Scientist: The site on this single-stranded DNA binding protein from Acrochaetiaceae mixes exposed aromatic rings with charged side chains. How does an antibody Fv cover the rings while accommodating the charges?

The target is: MNFCFLTAQIATWPEKYISKKGKLFTHFFIRVPNPKKGNPFFYIHASARQETALQLINWYARGDYILLEGHLRLNMSANRNYHLELNILRESPLVLEL

The starting design is: VH: QVQLQESGPGLVKPSETLSLTCAVSGYSIGVGTRWGWIRQPPGKGLEWIGSISYHGSAKYNPSLKSRVTISVDTSKNQFSLKLSSVTAADTAVYYCAGLNVIFAAIDNWGQGTLVTVSS VL: QSVLTQPPSVSAAPGQKVTISCSGSSSDFEDLLVSWYQQLPGTAPKLLIYDNNKRASGIPDRFSGSKSGTSATLGITGLQTGDEADYYCGTDDSNFRYVFGGGTKLEIK

Structure prediction before any mutation:
Amino acid sequence: MNFCFLTAQIATWPEKYISKKGKLFTHFFIRVPNPKKGNPFFYIHASARQETALQLINWYARGDYILLEGHLRLNMSANRNYHLELNILRESPLVLEL
Amino acid sequence: QVQLQESGPGLVKPSETLSLTCAVSGYSIGVGTRWGWIRQPPGKGLEWIGSISYHGSAKYNPSLKSRVTISVDTSKNQFSLKLSSVTAADTAVYYCAGLNVIFAAIDNWGQGTLVTVSS
Amino acid sequence: QSVLTQPPSVSAAPGQKVTISCSGSSSDFEDLLVSWYQQLPGTAPKLLIYDNNKRASGIPDRFSGSKSGTSATLGITGLQTGDEADYYCGTDDSNFRYVFGGGTKLEIK
Repeated sequence: MNFCFLTAQIATWPEKYISKKGKLFTHFFIRVPNPKKGNPFFYIHASARQETALQLINWYARGDYILLEGHLRLNMSANRNYHLELNILRESPLVLEL
Repeated sequence: QVQLQESGPGLVKPSETLSLTCAVSGYSIGVGTRWGWIRQPPGKGLEWIGSISYHGSAKYNPSLKSRVTISVDTSKNQFSLKLSSVTAADTAVYYCAGLNVIFAAIDNWGQGTLVTVSS
Repeated sequence: QSVLTQPPSVSAAPGQKVTISCSGSSSDFEDLLVSWYQQLPGTAPKLLIYDNNKRASGIPDRFSGSKSGTSATLGITGLQTGDEADYYCGTDDSNFRYVFGGGTKLEIK
């Protein structure tokens, strides 16, 4: 089983992308608190496909709190820098409670 | 260190196509940055032309959209500008730039290249 | 149609403080992230402030940013003659379209 549940804030607008085969995707960044550092957040690159992408593009905005279920993985860039990626399977709106 | 270097002709005839290339060094074109072009007519302010993501999603200034094309070539670590049907009003310094999507800010600028449209 | 309005110029003496305003024309300006750029004479712009109020790397703390309602402000204290430049605000929107303000010329006199 490769899945995680993550509460996060949407950090960048979900970008619409159409693949060569006409498949709908979205890409954006989410952020979570990082209380041990001078930077209060760390960032995860997120993506979703088809119906989940459509929901994220149409109904969510930068700054929204969200509950995400998906697969987490490390990707390496050409510069040998690693990035966390979340492939989103399901999304739900999240209202922060005090 | 990220460096951006513009290249292309400094003189373009009216009605022709202005064509510039930006070479990116010290950073691979990928997720997290949009790459774009900004111009500044002599003595005037900055005008955003457009930007493109590494997977080819381009966005353009609505006032220029019918004449502008921005392309990216990740294998060469380069992106480009084509502006068609130029007039004297297109004479400006052209900057290539990197927009950090997390900061929502242009955190890398080329040195700029003057392109003159002869009248 | 996002338009960012800045005063065309401001002036002050060395050692003083100035503020430069940036007013947004659209109703969603409150939700946007504002950046500030310095353009010294004959040079490319450089980033001063991002995310409304965060300083870019290497920018001294006498530069500050704030945003409230439909307006953003760049503050500069302890003015030096080397601060004489053009200053631009900028923001993007949900469609990744970017816009600059008209620019403000700071004169040190």

Colleague: We can follow the mutations step by step, each applied to the incumbent, the best design so far. All structures and binding outcomes here are computational estimates, and none has been measured. Numbering is sequential along each chain, and heavy or light marks an antibody residue.

Scientist: What does light L33D do? Light Leu33 rests against target Arg62.

Colleague: Computed binding goes down sharply, and the model cannot place the antibody reliably. Aspartate might seem a natural partner for arginine, but leucine may be covering the nonpolar part of that side chain, a job a short carboxylate does poorly.

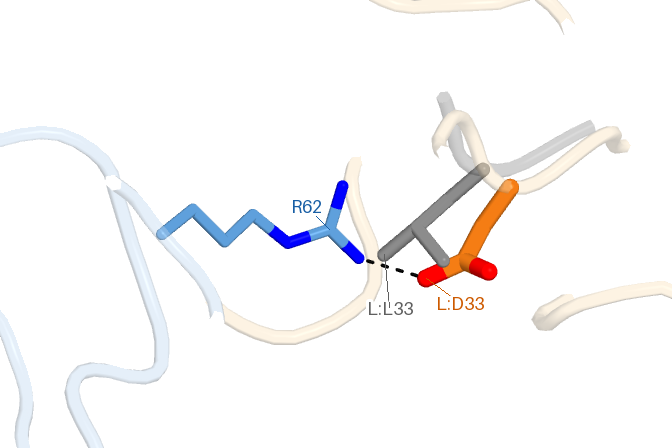
Light L33D beside target Arg62, with the old side chain gray, the new one orange and target residues blue. In every panel, a dashed line is a polar contact in that particular model; the text follows the consensus of the predictions, so the two can differ.

Scientist: And heavy I102F + light D93W? Heavy Ile102 lies against target Phe29 and Tyr43, while light Asp93 only grazes target Trp13.

Colleague: The pair comes out far behind in the prediction, with no dependable bound structure. Larger rings could crowd the interface, though neither mutation can be singled out.

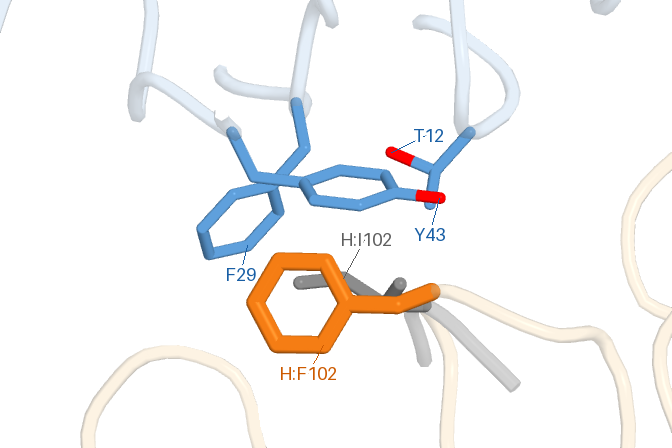
Heavy I102F with target Thr12, Phe29 and Tyr43.

Scientist: Light Ser94 sits against target Trp13. What happens with light S94G?

Colleague: There is a large drop in computed binding, and the placement becomes uncertain. Glycine removes the side chain and may loosen CDR-L3 where it meets the tryptophan.

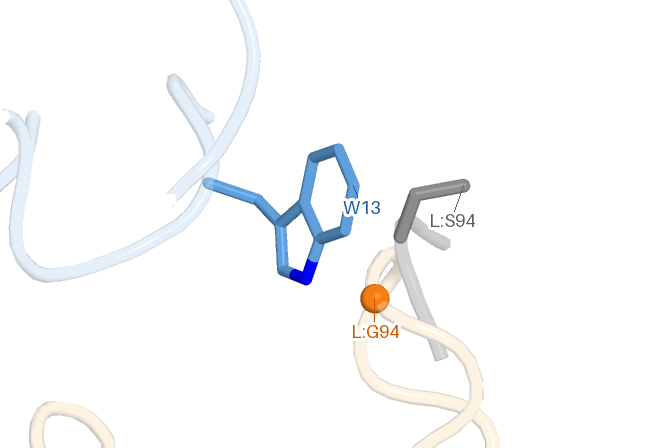
Light S94G near target Trp13, overlaid on the earlier design's pose.

Scientist: How about heavy S28A + light F96H? Heavy Ser28 brushes target Ala78 and Asn79, and light Phe96 contacts target Trp13 and Glu15.

Colleague: They come out about level in the prediction, so the starting design stays. Heavy Ala28 meets Ala78 and makes a backbone hydrogen bond with Asn79. Light His96 hydrogen-bonds to the Trp13 backbone and still touches Glu15. Losses elsewhere may offset this: heavy Val31 leaves target Phe29, and light Asp92 loses its salt bridge to target Arg62.

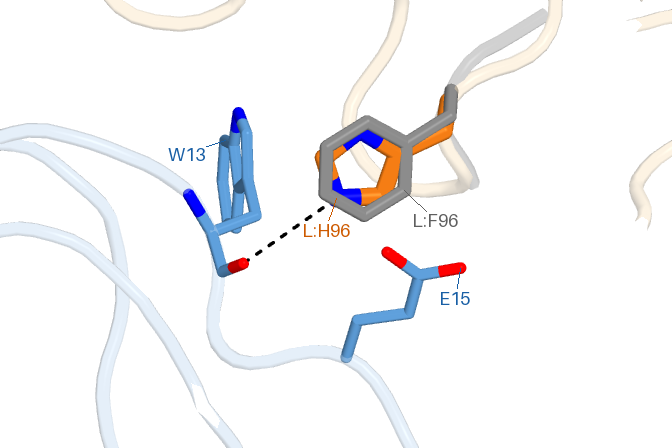
Light F96H with target Trp13 and Glu15.

Scientist: Light D92Y+F96V replaces that salt-bridging aspartate and the ring against target Trp13 and Glu15. How does it fare?

Colleague: Computed binding goes down, and the new contacts are too uncertain to describe. Valine may cover the tryptophan less well, but this step cannot separate the mutations.

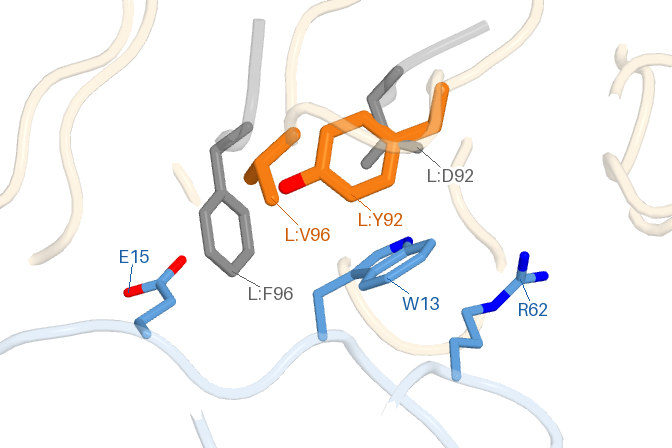
Light D92Y+F96V with target Trp13, Glu15 and Arg62.

Scientist: What about heavy I102V + light S94Q, changing the isoleucine on target Phe29 and Tyr43 and the serine on target Trp13?

Colleague: That falls far behind in the prediction, without a trustworthy pose. Valine may underfill its aromatic patch, glutamine may be too long for its space, or both.

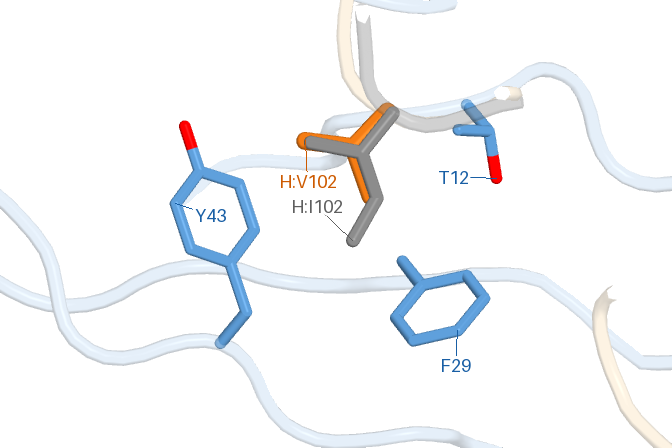
Heavy I102V with target Thr12, Phe29 and Tyr43.

Scientist: Heavy His55 leans on target Tyr17 and His27. What does heavy H55F give?

Colleague: Computed binding goes up, making this the incumbent. Heavy Phe55 touches the same residues, so the likely gain is a less polar ring that suits those aromatic neighbours and sheds water more easily.

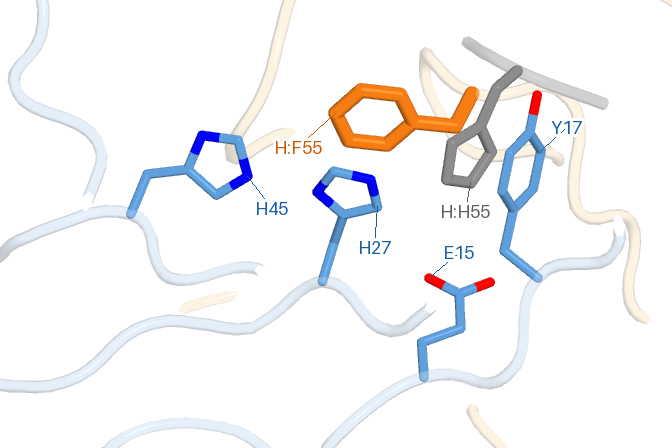
Heavy H55F with target Glu15, Tyr17, His27 and His45.

Scientist: Then heavy S28A+G32E+F103D? Heavy Ser28 now contacts target Asn79, heavy Gly32 skims target Phe29, and heavy Phe103 has no consistent target partner.

Colleague: The combination comes out ahead in the prediction and is carried forward. Heavy Glu32 lies against target Phe29 and Tyr82, heavy Ile102 also reaches Tyr82, and heavy Ala28 meets target Arg80. Heavy Asp103 has no regular contact. Fuller coverage of the rings is a plausible reason, although no single mutation can take the credit.

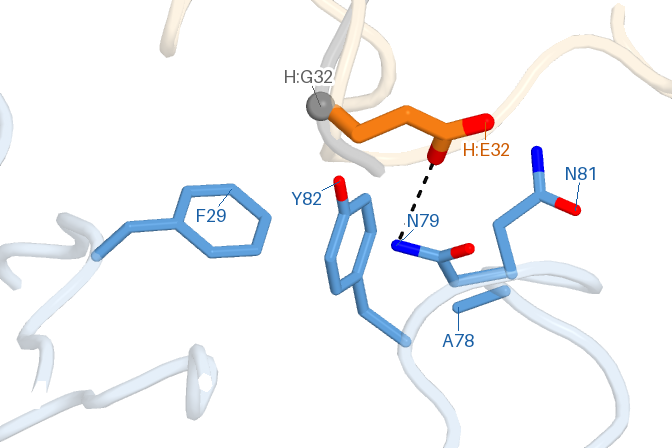
Heavy G32E with target Phe29, Ala78, Asn79, Asn81 and Tyr82.

Scientist: What follows from heavy E32G + light S94W? The glutamate touches target Phe29 and Tyr82, and the serine touches target Trp13.

Colleague: Computed binding goes down steeply, and no reliable arrangement emerges. Losing the glutamate's packing may hurt, and tryptophan may not fit where serine does.

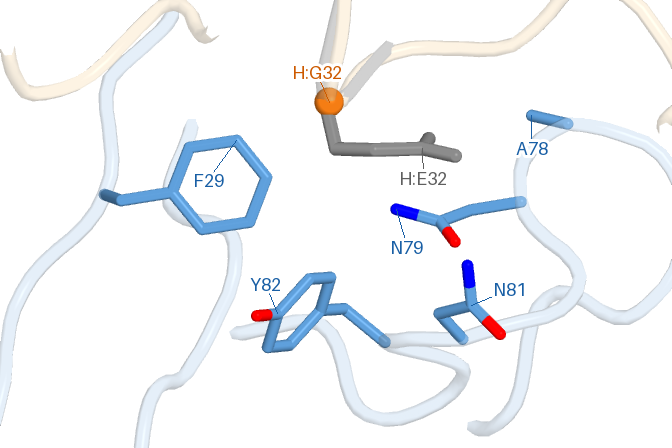
Heavy E32G overlaid on the earlier design's pose, with target Phe29, Ala78, Asn79, Asn81 and Tyr82.

Scientist: And heavy F55Y + light D92Y? The phenylalanine contacts target Tyr17 and His27, and the aspartate pairs with target Arg62.

Colleague: The prediction puts this ahead, and it becomes the incumbent. Heavy Tyr55 keeps the ring contacts and adds a hydrogen bond to His27. Light Tyr92 trades the salt bridge for packing against target Trp13. Either could supply the gain. Since tyrosine is tolerated here, light F96V looks the likelier cause of the earlier D92Y+F96V setback, though the backgrounds differ.

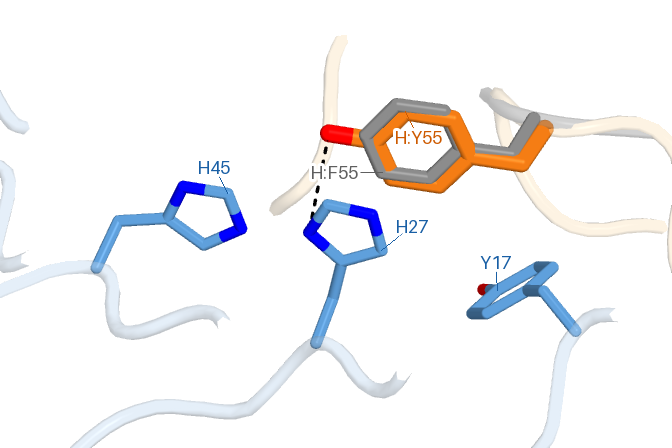
Heavy F55Y with target Tyr17, His27 and His45.

Scientist: Light Asp93 still grazes target Trp13, and light Phe96 covers Trp13 and target Glu15. How does light D93V+F96N do?

Colleague: It lands far behind in the prediction. Light Val93 hardly reaches Trp13, while light Asn96 touches it and hydrogen-bonds to Glu15. Elsewhere, heavy Glu32 and Ile102 lose target Tyr82, and light Leu32 loses Trp13. The antibody may shift enough to outweigh the new bond.

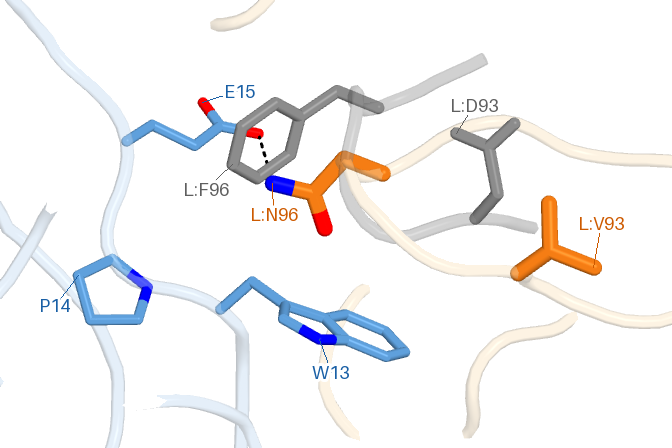
Light D93V+F96N with target Trp13, Pro14 and Glu15.

Scientist: Heavy A28S+E32G+Y55H restores starting residues. On the target, the alanine touches Asn79, the glutamate Phe29 and Tyr82, and the tyrosine Tyr17 and His27. What results?

Colleague: Computed binding goes down. Heavy Ser28 keeps Asn79, but heavy Gly32 only skims target Phe29 and His45, and heavy His55 retains its packing without the hydrogen bond. That suggests heavy positions 32 and 55 matter more than 28.

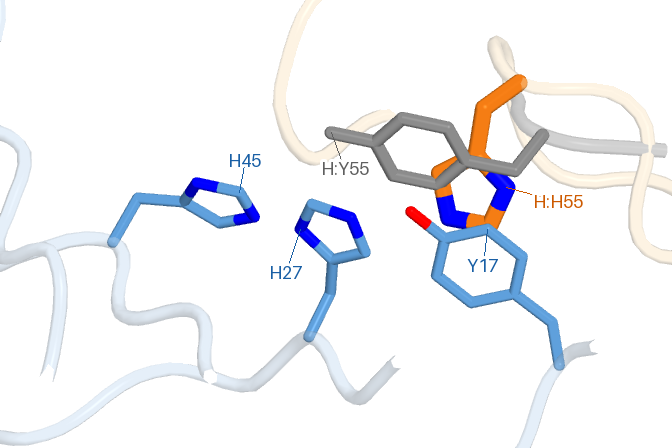
Heavy Y55H with target Tyr17, His27 and His45.

Scientist: What about light D93L alone, at that glancing contact with target Trp13?

Colleague: Computed binding is essentially unchanged, so the incumbent stays. Leucine scarcely reaches the ring either, presumably leaving its nonpolar surface little to cover.

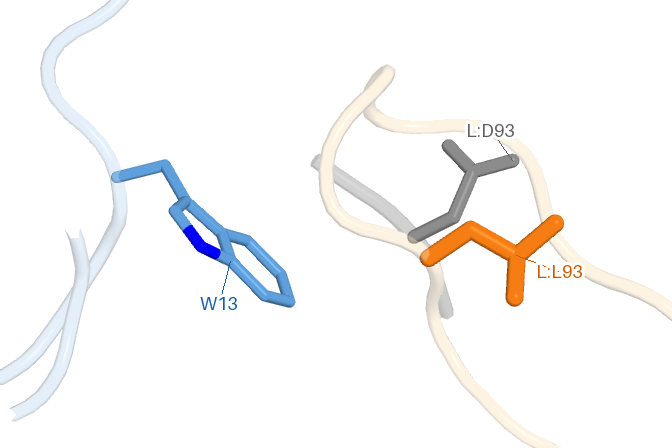
Light D93L with target Trp13.

Scientist: And light E30R+F96H? Light Glu30 has no persistent target contact, and light Phe96 rests on target Trp13 and Glu15.

Colleague: This comes out ahead in the prediction, and both mutations are kept. Light His96 preserves those contacts and hydrogen-bonds to the Trp13 backbone, while heavy Ser57 gains a bond to the backbone of target Lys16. A ring that also hydrogen-bonds may suit this spot. However, F96H came out level in its earlier pairing, so the background or light Arg30 may contribute. That arginine has no regular target partner, so contacts cannot explain any effect it has.

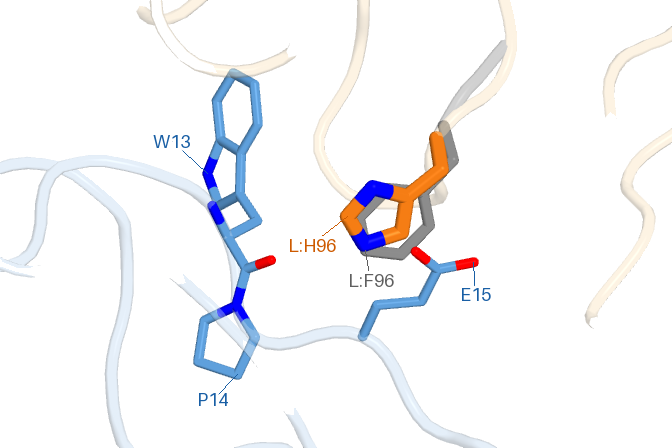
Light F96H with target Trp13, Pro14 and Glu15.

Scientist: What does heavy E32G+Y55F+I102V do? On the target, the glutamate contacts Phe29 and Tyr82, the tyrosine Tyr17 and His27, and the isoleucine Phe29, Tyr43 and Tyr82.

Colleague: It comes out behind in the prediction. Heavy Gly32 merely brushes Phe29, and heavy Val102 keeps Phe29 and Tyr43 but misses Tyr82. Heavy Phe55 sits against target His27 and His45, while heavy Ser57 picks up Tyr17 and loses its bond to target Lys16. Uncovering Tyr82 is one likely cost.

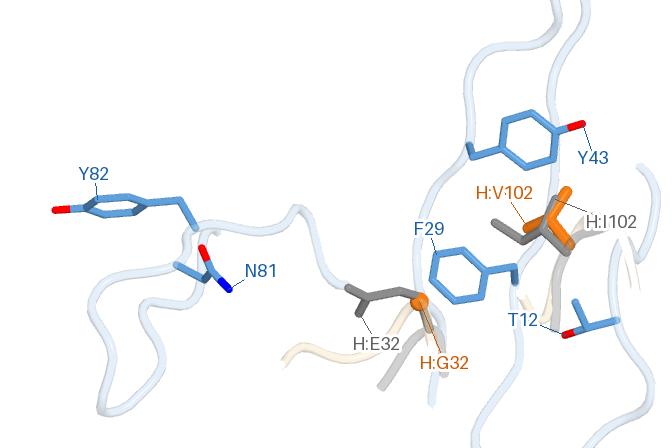
Heavy E32G+I102V with target Thr12, Phe29, Tyr43, Asn81 and Tyr82.

Scientist: Which design is best overall?

Colleague: The one with heavy S28A+G32E+H55Y+F103D and light E30R+D92Y+F96H. It comes out far ahead of the start in the prediction, with a confidently modelled interface.

Its sequence is: VH: QVQLQESGPGLVKPSETLSLTCAVSGYAIGVETRWGWIRQPPGKGLEWIGSISYYGSAKYNPSLKSRVTISVDTSKNQFSLKLSSVTAADTAVYYCAGLNVIDAAIDNWGQGTLVTVSS VL: QSVLTQPPSVSAAPGQKVTISCSGSSSDFRDLLVSWYQQLPGTAPKLLIYDNNKRASGIPDRFSGSKSGTSATLGITGLQTGDEADYYCGTYDSNHRYVFGGGTKLEIK

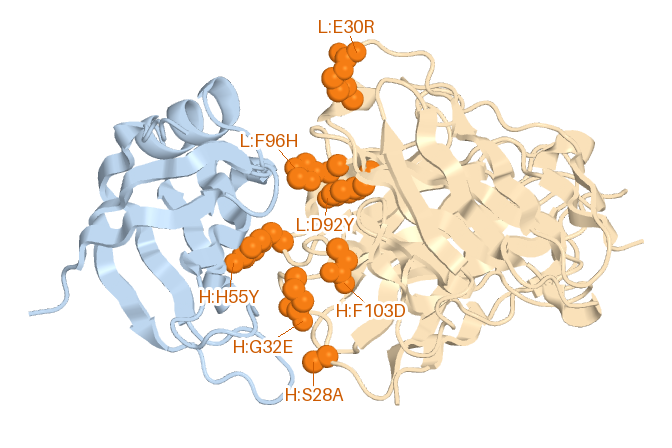
The final complex, with the target pale blue, the binder pale orange and side chains that differ from the start as orange spheres.

Scientist: So what does this target want from a binder?

Colleague: The predictions favor covering its rings with closely fitting side chains. Heavy Val31, Glu32, Val101 and Ile102 gather around target Phe29, with the glutamate and isoleucine extending to target Tyr82. Heavy position 55 does well with phenylalanine or tyrosine against target Tyr17 and His27, although tyrosine's hydrogen bond does not persist in the final model. Around target Trp13, the favored set is light Tyr92, a small Ser94 and a ring at 96, where histidine can also bond to the backbone.

The charges keep partners too: target Glu15 has heavy Arg34 and Ser57, and target Arg62 has light Leu33 and Asp51. The predictions argue against aspartate at light 33 and glycine at light 94. Less certainly, because those mutations come in combinations, they disfavor bulk at light 94, valine or asparagine at light 96, glycine at heavy 32, and either enlarging or shortening heavy Ile102.